User: What is the target, and where does the nanobody sit on it?

Target sequence: MADHRRPRRRGQGELEVQVLSALREAEGPATAGWVQERLGGDLAYTTVITILTRLLAKGVVTRERAGRSFAWTPVSDQAGLAAHKMRRLLDGESDREAVLASFVTSLAPDDERLLRELLEQAKDEGDD

Starting nanobody: EVQLVESGGGLVQPGRSLTLSCAASGSSFRRARMGWYRQAPGKQRELVAAIILRITTYADSVKGRFTISRDNAKNSIYLQMNSLRPEDTALYYCARERGGYFVWGYWGQGTQVTVSS

Computed backbone of the complex, before any changes:
């Protein structure tokens, strides 16, 4: 019961983030029921539908009919999907430093050079 | 919080050029993945070009003709469209990735580009 030291603020933006996060964890299109279950059942089914419908109106998700319901998919491209998978792998590790060290030392020279350049550009304030 | 405002659309003749602009608000613009999508009547919305840091990608149909760029000081991205064809006619949307979620989570209202004789 004390897992949350303070009540999380509930706004439309926070709920939308939670629903999007759940959809990204699906291995394909997901129903509103699947999303509700993934979020632990804390949200009513109708609330999940309302959020998905608002995300649809914003162009953040798409839907297709799947039998008598809809299957929902976040709008992503291949690079975004791949980056998401990489982030999930890292986030699931308890020894994050060892994973990152092993990854960095395994890079091919061209990939190492590119990674260094991208990290420099990401921190540079005056480069533009 | 994040708002995207496109401009620069219009009616142009085939073979001409047009530059679209998108002004972004919100924090962390420099690290944000930004992109241009387009939607022609009766067709699905499709990715035209995307940019993150210095890395750009393009749809095959526009490669070599369109160039995406960004100006971090102005919190803006641009789409230079050269050698325009009638099939480039569409509503063009600026998009920004929602940080940490790897989806295109912020969209502008769109600016119409019409390529016609």
């Amino acid at each position: 019961m004390a897992d949350h030291r303070r009540p999380r603020r509930r706004g439309q933006g926070e709920l939308e983030v939670q629903v999007l996060s759940a959809l990204r964890e699906a291995e394909g299109p997901a129903t509103a029921g699947w999303v509700q279950e993934r979020l632990g059942g804390d949200l009513a089914y109708t609330t999940v539908i309302t959020i998905l419908t608002r995300l649809l109106a914003k162009g953040v998700v798409t839907r297709e009919r799947a039998g008598r319901s809809f299957a929902w998919t976040p709008v992503s491209d291949q690079a975004g999907l791949a980056a998401h998978k990489m982030r999930r792998l890292l986030d699931g590790e308890s020894d994050r430093e060892a994973v990152l060290a092993s990854f960095v030392t395994s890079l091919a020279p061209d990939d190492e050079r590119l990674l260094r350049e991208l990290l420099e550009q990401a921190k540079d304030e005056g480069d533009d | 919080e994040v708002q995207l405002v496109e401009s620069g659309g219009g009616l142009v003749q085939p073979g001409r050029s047009l530059t679209l602009s998108c002004a972004a608000s919100g924090s962390s613009f420099r690290r944000a993945r930004m992109g241009w999508y387009r939607q022609a009547p009766g067709k699905q919305r499709e990715l035209v070009a995307a940019i993150i840091l210095r890395i750009t990608t393009y749809a095959d149909s526009v490669k070599g003709r369109f160039t995406i760029s960004r100006d971090n000081a102005k919190n803006s991205i641009y789409l230079q469209m050269n050698s325009l064809r009638p099939e480039d006619t569409a509503l063009y949307y600026c998009a920004r990735e929602r940080g940490g979620y790897f989806v295109w989570g912020y969209w502008g209202q769109g600016t119409q580009v019409t390529v016609s004789s």

Reply: The target is a transcriptional regulator of the BlaI/MecI/CopY family. The site is mostly helical, with some strand and loop residues, including the stretch from Pro74 to Asp77. All structures and binding effects here are computed, not measured. Numbering runs sequentially along each chain and follows no antibody scheme.

User: Does R30V weaken or strengthen binding to the target?

Reply: Neither; predicted binding is steady. In the binder's CDR1, Arg30 rests against target Glu125, whereas valine only grazes target Gln121, so the arginine contact seems dispensable. The starting design remains the parent sequence, the best so far, on which the next round builds.

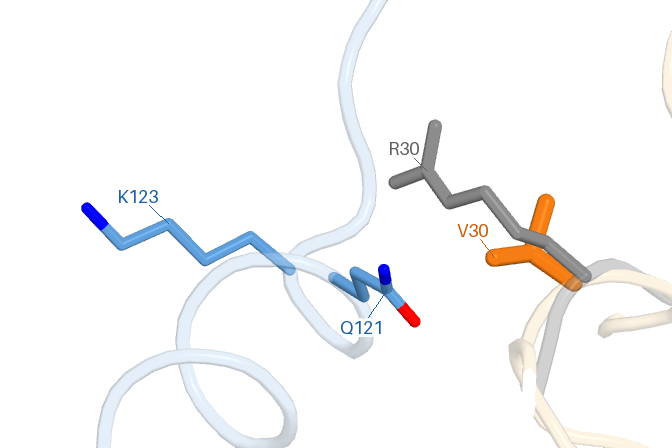
R30V near target Gln121 and Lys123, with the old binder overlaid on the new pose, the old side chain gray, the new one orange and target residues blue. Only one of the repeated predictions is pictured each time, with dashes for its possible hydrogen bonds; the text counts only contacts that most of the models share.

User: True or false: with R54N, the nanobody no longer binds as well as the parent sequence.

Reply: False; it is predicted to bind better. Arg54 in CDR2 forms a salt bridge with target Glu117. Asparagine gives that up, keeps the packing and backbone hydrogen bond to target Gln121, and adds another hydrogen bond to it. A short amide may suit this glutamine better than a long, flexible cation does. R54N is carried forward.

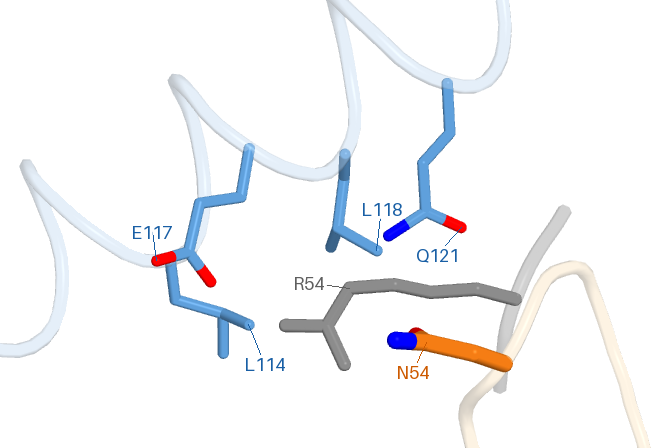
R54N with target Leu114, Glu117, Leu118 and Gln121.

User: Briefly: R33S and binding?

Reply: It is predicted to impair binding severely. Arg33 in CDR1 makes a salt bridge with target Asp77, and serine has neither the charge nor the reach to replace it. That is the likely cause, though the mutant cannot be placed reliably on the target. Arg33 stays.

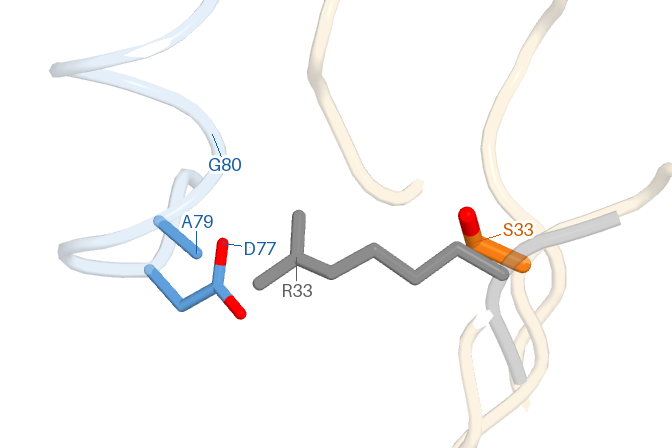
R33S with target Asp77, Ala79 and Gly80.

User: Does L53V weaken or strengthen binding?

Reply: It weakens predicted binding. Both leucine and valine at this CDR2 position lie against target Leu118 and Gln121, so the contacts offer no clear explanation. The shorter valine may fit less snugly. The parent sequence keeps Leu53.

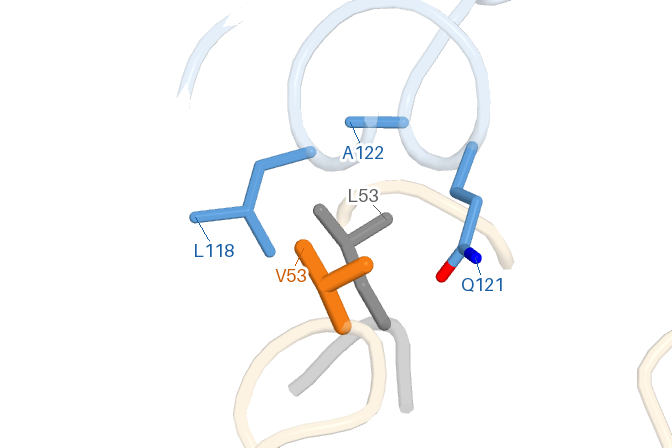
L53V with target Leu118, Gln121 and Ala122.

User: True or false: W104Y leaves the nanobody binding less well than the parent sequence.

Reply: False; it is expected to bind about as well. Trp104 in CDR3 touches target Val75, and their backbones share a hydrogen bond. Tyrosine preserves both interactions, meets target Ser76 and hydrogen-bonds to Asp77. These additions bring no clear gain, so Trp104 stays.

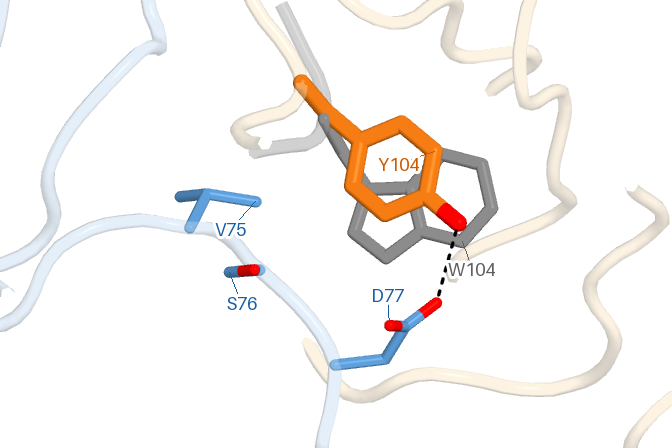
W104Y with target Val75, Ser76 and Asp77.

User: In short, what does R98E do to binding?

Reply: It improves predicted binding. Arg98 in CDR3 pairs with target Glu16 in the starting design, but in the parent sequence it lies against target Val60, close to the positive Lys58. Glutamate instead touches target Val17, and the nanobody shifts. Its framework Tyr37 now meets target Val75, while its Arg45 contacts target Gly59 and hydrogen-bonds to the Lys58 backbone. Relief of charge repulsion and the new framework contacts may both help. The parent sequence becomes R54N/R98E.

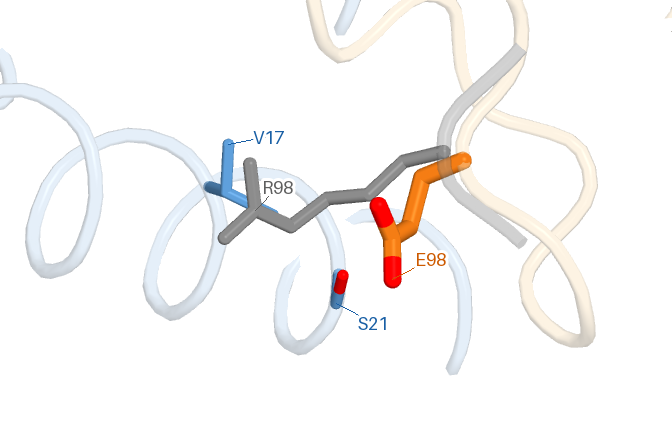
R98E with target Val17 and Ser21, the old binder overlaid on the new pose.

User: Is binding weaker or stronger with I55F?

Reply: Weaker, as modelled. Ile55 in CDR2 sits against target Leu118. Phenylalanine also reaches target Leu114, but the binder's Leu53 loses its contact with Leu118. The larger ring may disturb its neighbor's packing, and the mutation is dropped.

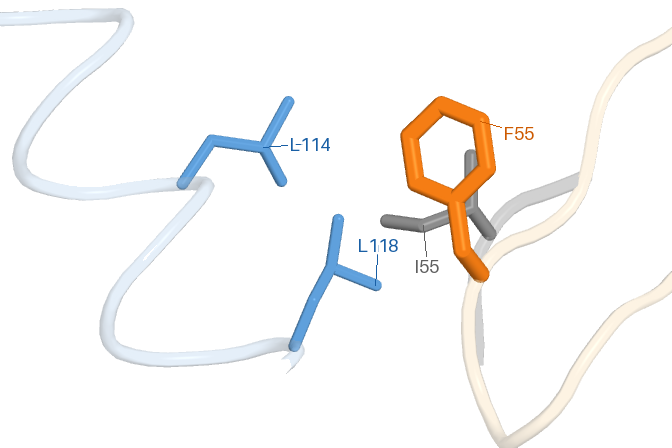
I55F with target Leu114 and Leu118.

User: True or false: with F102Y, binding falls below that of the parent sequence.

Reply: True, and the predicted drop is large. Phe102 in CDR3 nestles against target Ala83, His84 and Arg87, with a backbone hydrogen bond to Arg24. Tyrosine keeps all of these, so they do not explain the loss, although the binder's Val103 leaves target Pro74. Perhaps the added hydroxyl is crowded or costly to bury. Phe102 stays.

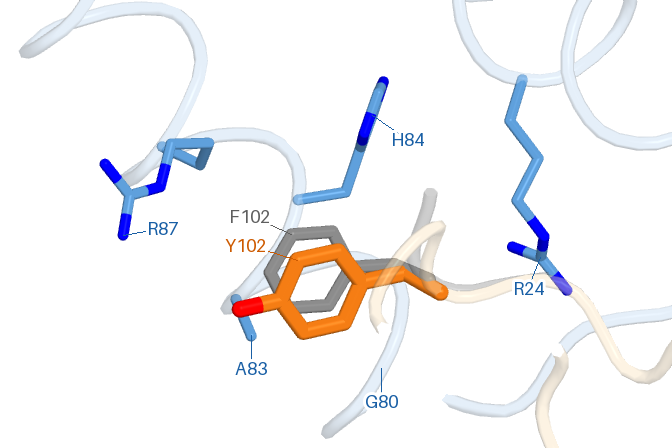
F102Y with target Arg24, Gly80, Ala83, His84 and Arg87.

User: Briefly: Y101G and binding?

Reply: It greatly impairs predicted binding. Tyr101 in CDR3 lies across target Ser21 and Glu25, while glycine only brushes Arg24. The binder's Phe102 also loses its backbone hydrogen bond to that arginine, and its Glu98 leaves target Val17. Removing the ring probably costs packing and loosens the loop. The parent sequence is unchanged.

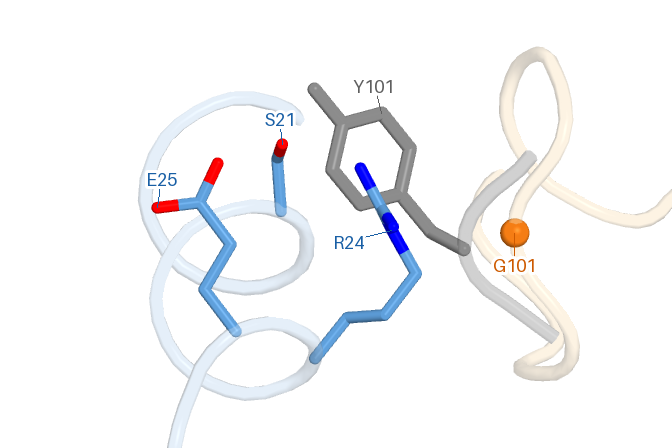
Y101G with target Ser21, Arg24 and Glu25.

User: Does R33Y weaken or strengthen binding?

Reply: It sharply weakens computed binding. Tyrosine still touches target Asp77 and hydrogen-bonds to it, but the salt bridge is gone. Together with the serine round, this suggests that the binder needs a positive charge here, since merely reaching the aspartate is not enough. Arg33 is retained.

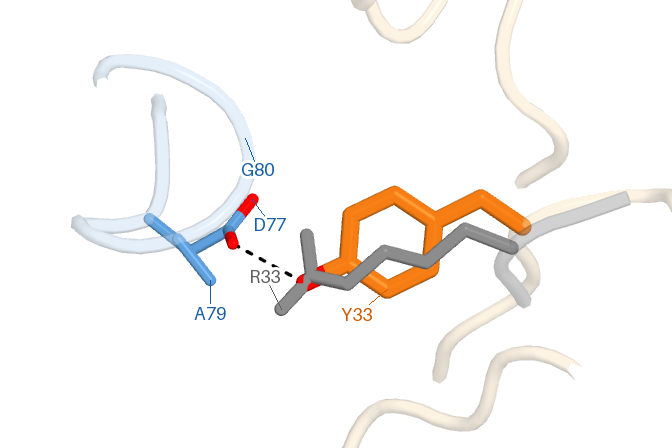
R33Y with target Asp77, Ala79 and Gly80.

User: True or false: with G99E, the nanobody no longer matches the parent sequence.

Reply: True; it is predicted to bind less well. Neither residue at this CDR3 position makes a lasting contact with the target, so the effect is probably indirect. Glycine may permit a loop shape that glutamate disfavors, which would fit the binder's Glu98 and Tyr106 both leaving target Val17. Gly99 stays.

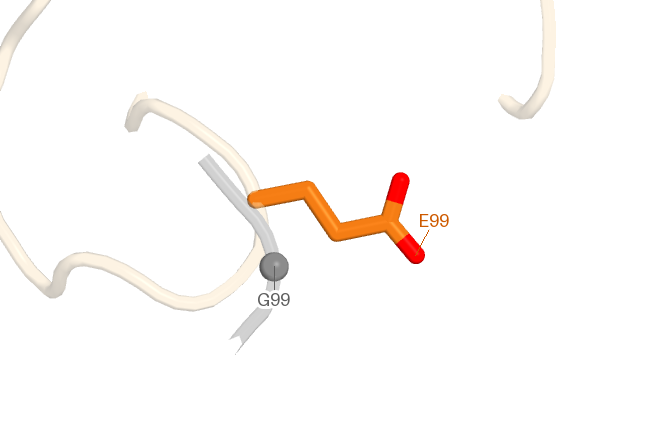
G99E, with no target residue close enough to be drawn.

User: W104F and binding?

Reply: A large predicted loss. In the current parent sequence, Trp104 hydrogen-bonds to target Asp77. Phenylalanine has no side-chain donor and only skims target Val60, Val75 and Ser76. The binder's Arg45 and Leu47 also lose their packing against target Gly59 and Asp77, respectively. Both the missing bond and the smaller ring may matter. The mutation is not kept.

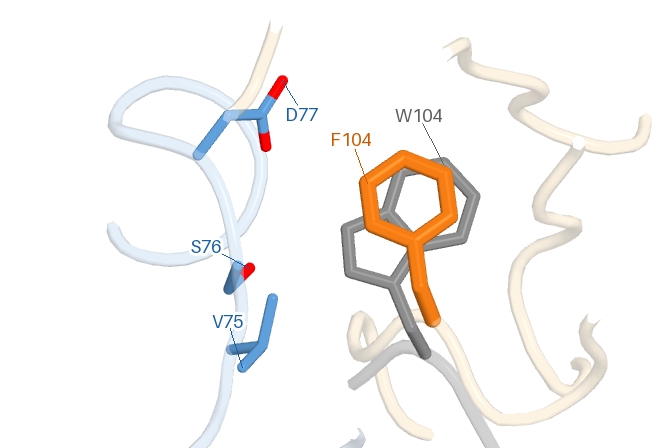
W104F with target Val75, Ser76 and Asp77.

User: Does Y101W make binding weaker or stronger?

Reply: Much weaker, by prediction. Tryptophan trades tyrosine's contacts with target Ser21 and Glu25 for Val17. The nanobody shifts, losing framework contacts with target Lys58, Gly59 and Asp77. Given the glycine result, this position seems to need a particular fit, which extra bulk does not supply. Tyr101 stays.

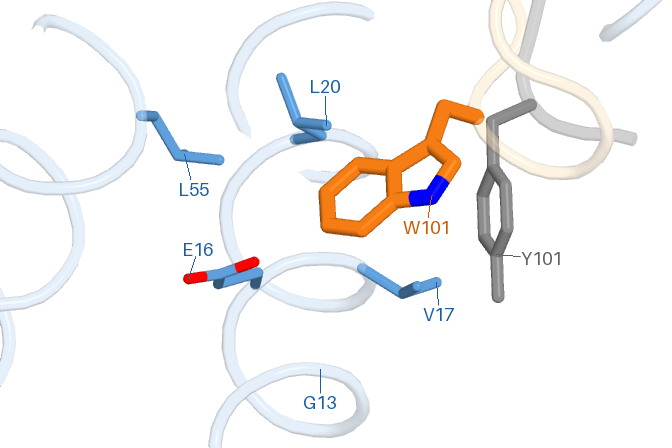
Y101W near target Glu16, Val17 and Leu20, the old binder overlaid on the new pose.

User: True or false: W104Y, now added to R54N/R98E, binds less well than that parent sequence.

Reply: True; it is predicted to bind far less well. Tyrosine keeps tryptophan's hydrogen bond to target Asp77, so the contacts leave the drop unexplained. The same mutation is neutral before R98E, which suggests that the shifted pose depends on the indole's size or shape as well as any hydrogen bond. Trp104 is retained.

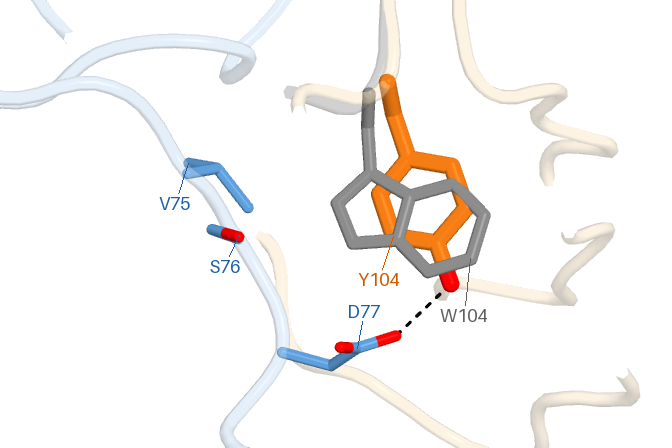
W104Y with target Val75, Ser76 and Asp77.

User: Briefly: G105A and binding?

Reply: It improves modelled binding. Gly105 in CDR3 hardly reaches target Val17 and Leu20, whereas alanine settles against Val17. Its methyl group plausibly fills a small hydrophobic gap and may steady the loop, although the binder's Leu53 loses contact with target Leu118. G105A joins the parent sequence.

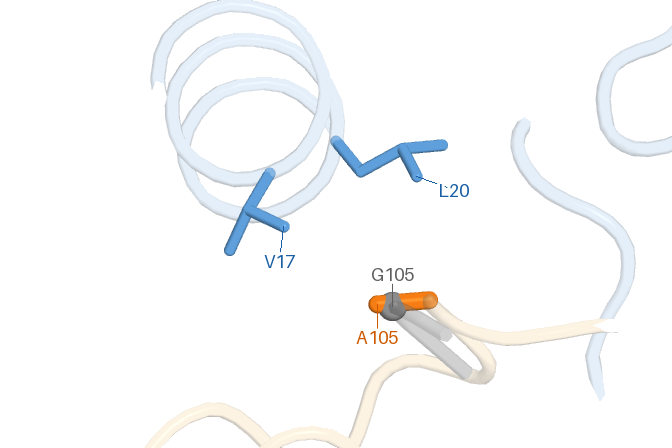
G105A with target Val17 and Leu20.

User: Which design is best overall?

Reply: R54N/R98E/G105A. It is predicted to bind far better than the starting nanobody, with moderate confidence in the modelled interface.

Final sequence: EVQLVESGGGLVQPGRSLTLSCAASGSSFRRARMGWYRQAPGKQRELVAAIILNITTYADSVKGRFTISRDNAKNSIYLQMNSLRPEDTALYYCAREEGGYFVWAYWGQGTQVTVSS

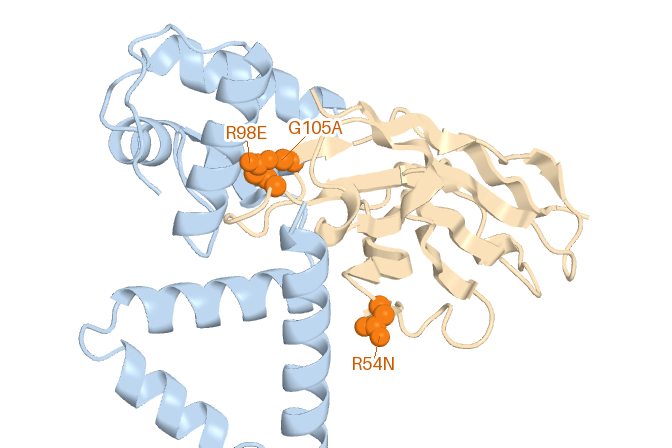
The whole final complex, with the target pale blue, the binder pale orange and the R54N/R98E/G105A side chains as orange spheres.

User: What does this target want from a binder?

Reply: The predictions favor a positive charge facing target Asp77, supplied by the binder's Arg33, and closely fitted aromatics in CDR3. These are Tyr101 against target Ser21, Phe102 against target Ala83, His84 and Arg87, and Trp104 hydrogen-bonded to target Asp77.

Around that core, they favor Glu98 over arginine and Ala105 over glycine, both beside target Val17. In CDR2 they favor Leu53 and the small, polar Asn54 by target Gln121, with the aliphatic Ile55 on target Leu118. Binder position 30 tolerates valine, at least in the starting design.

They disfavor removing Arg33's charge, shortening Leu53, enlarging Ile55 or replacing Gly99 with glutamate. They also warn against exchanging one aromatic for another at binder positions 101, 102 and 104, where a mutation tolerated in one pose can be costly in another.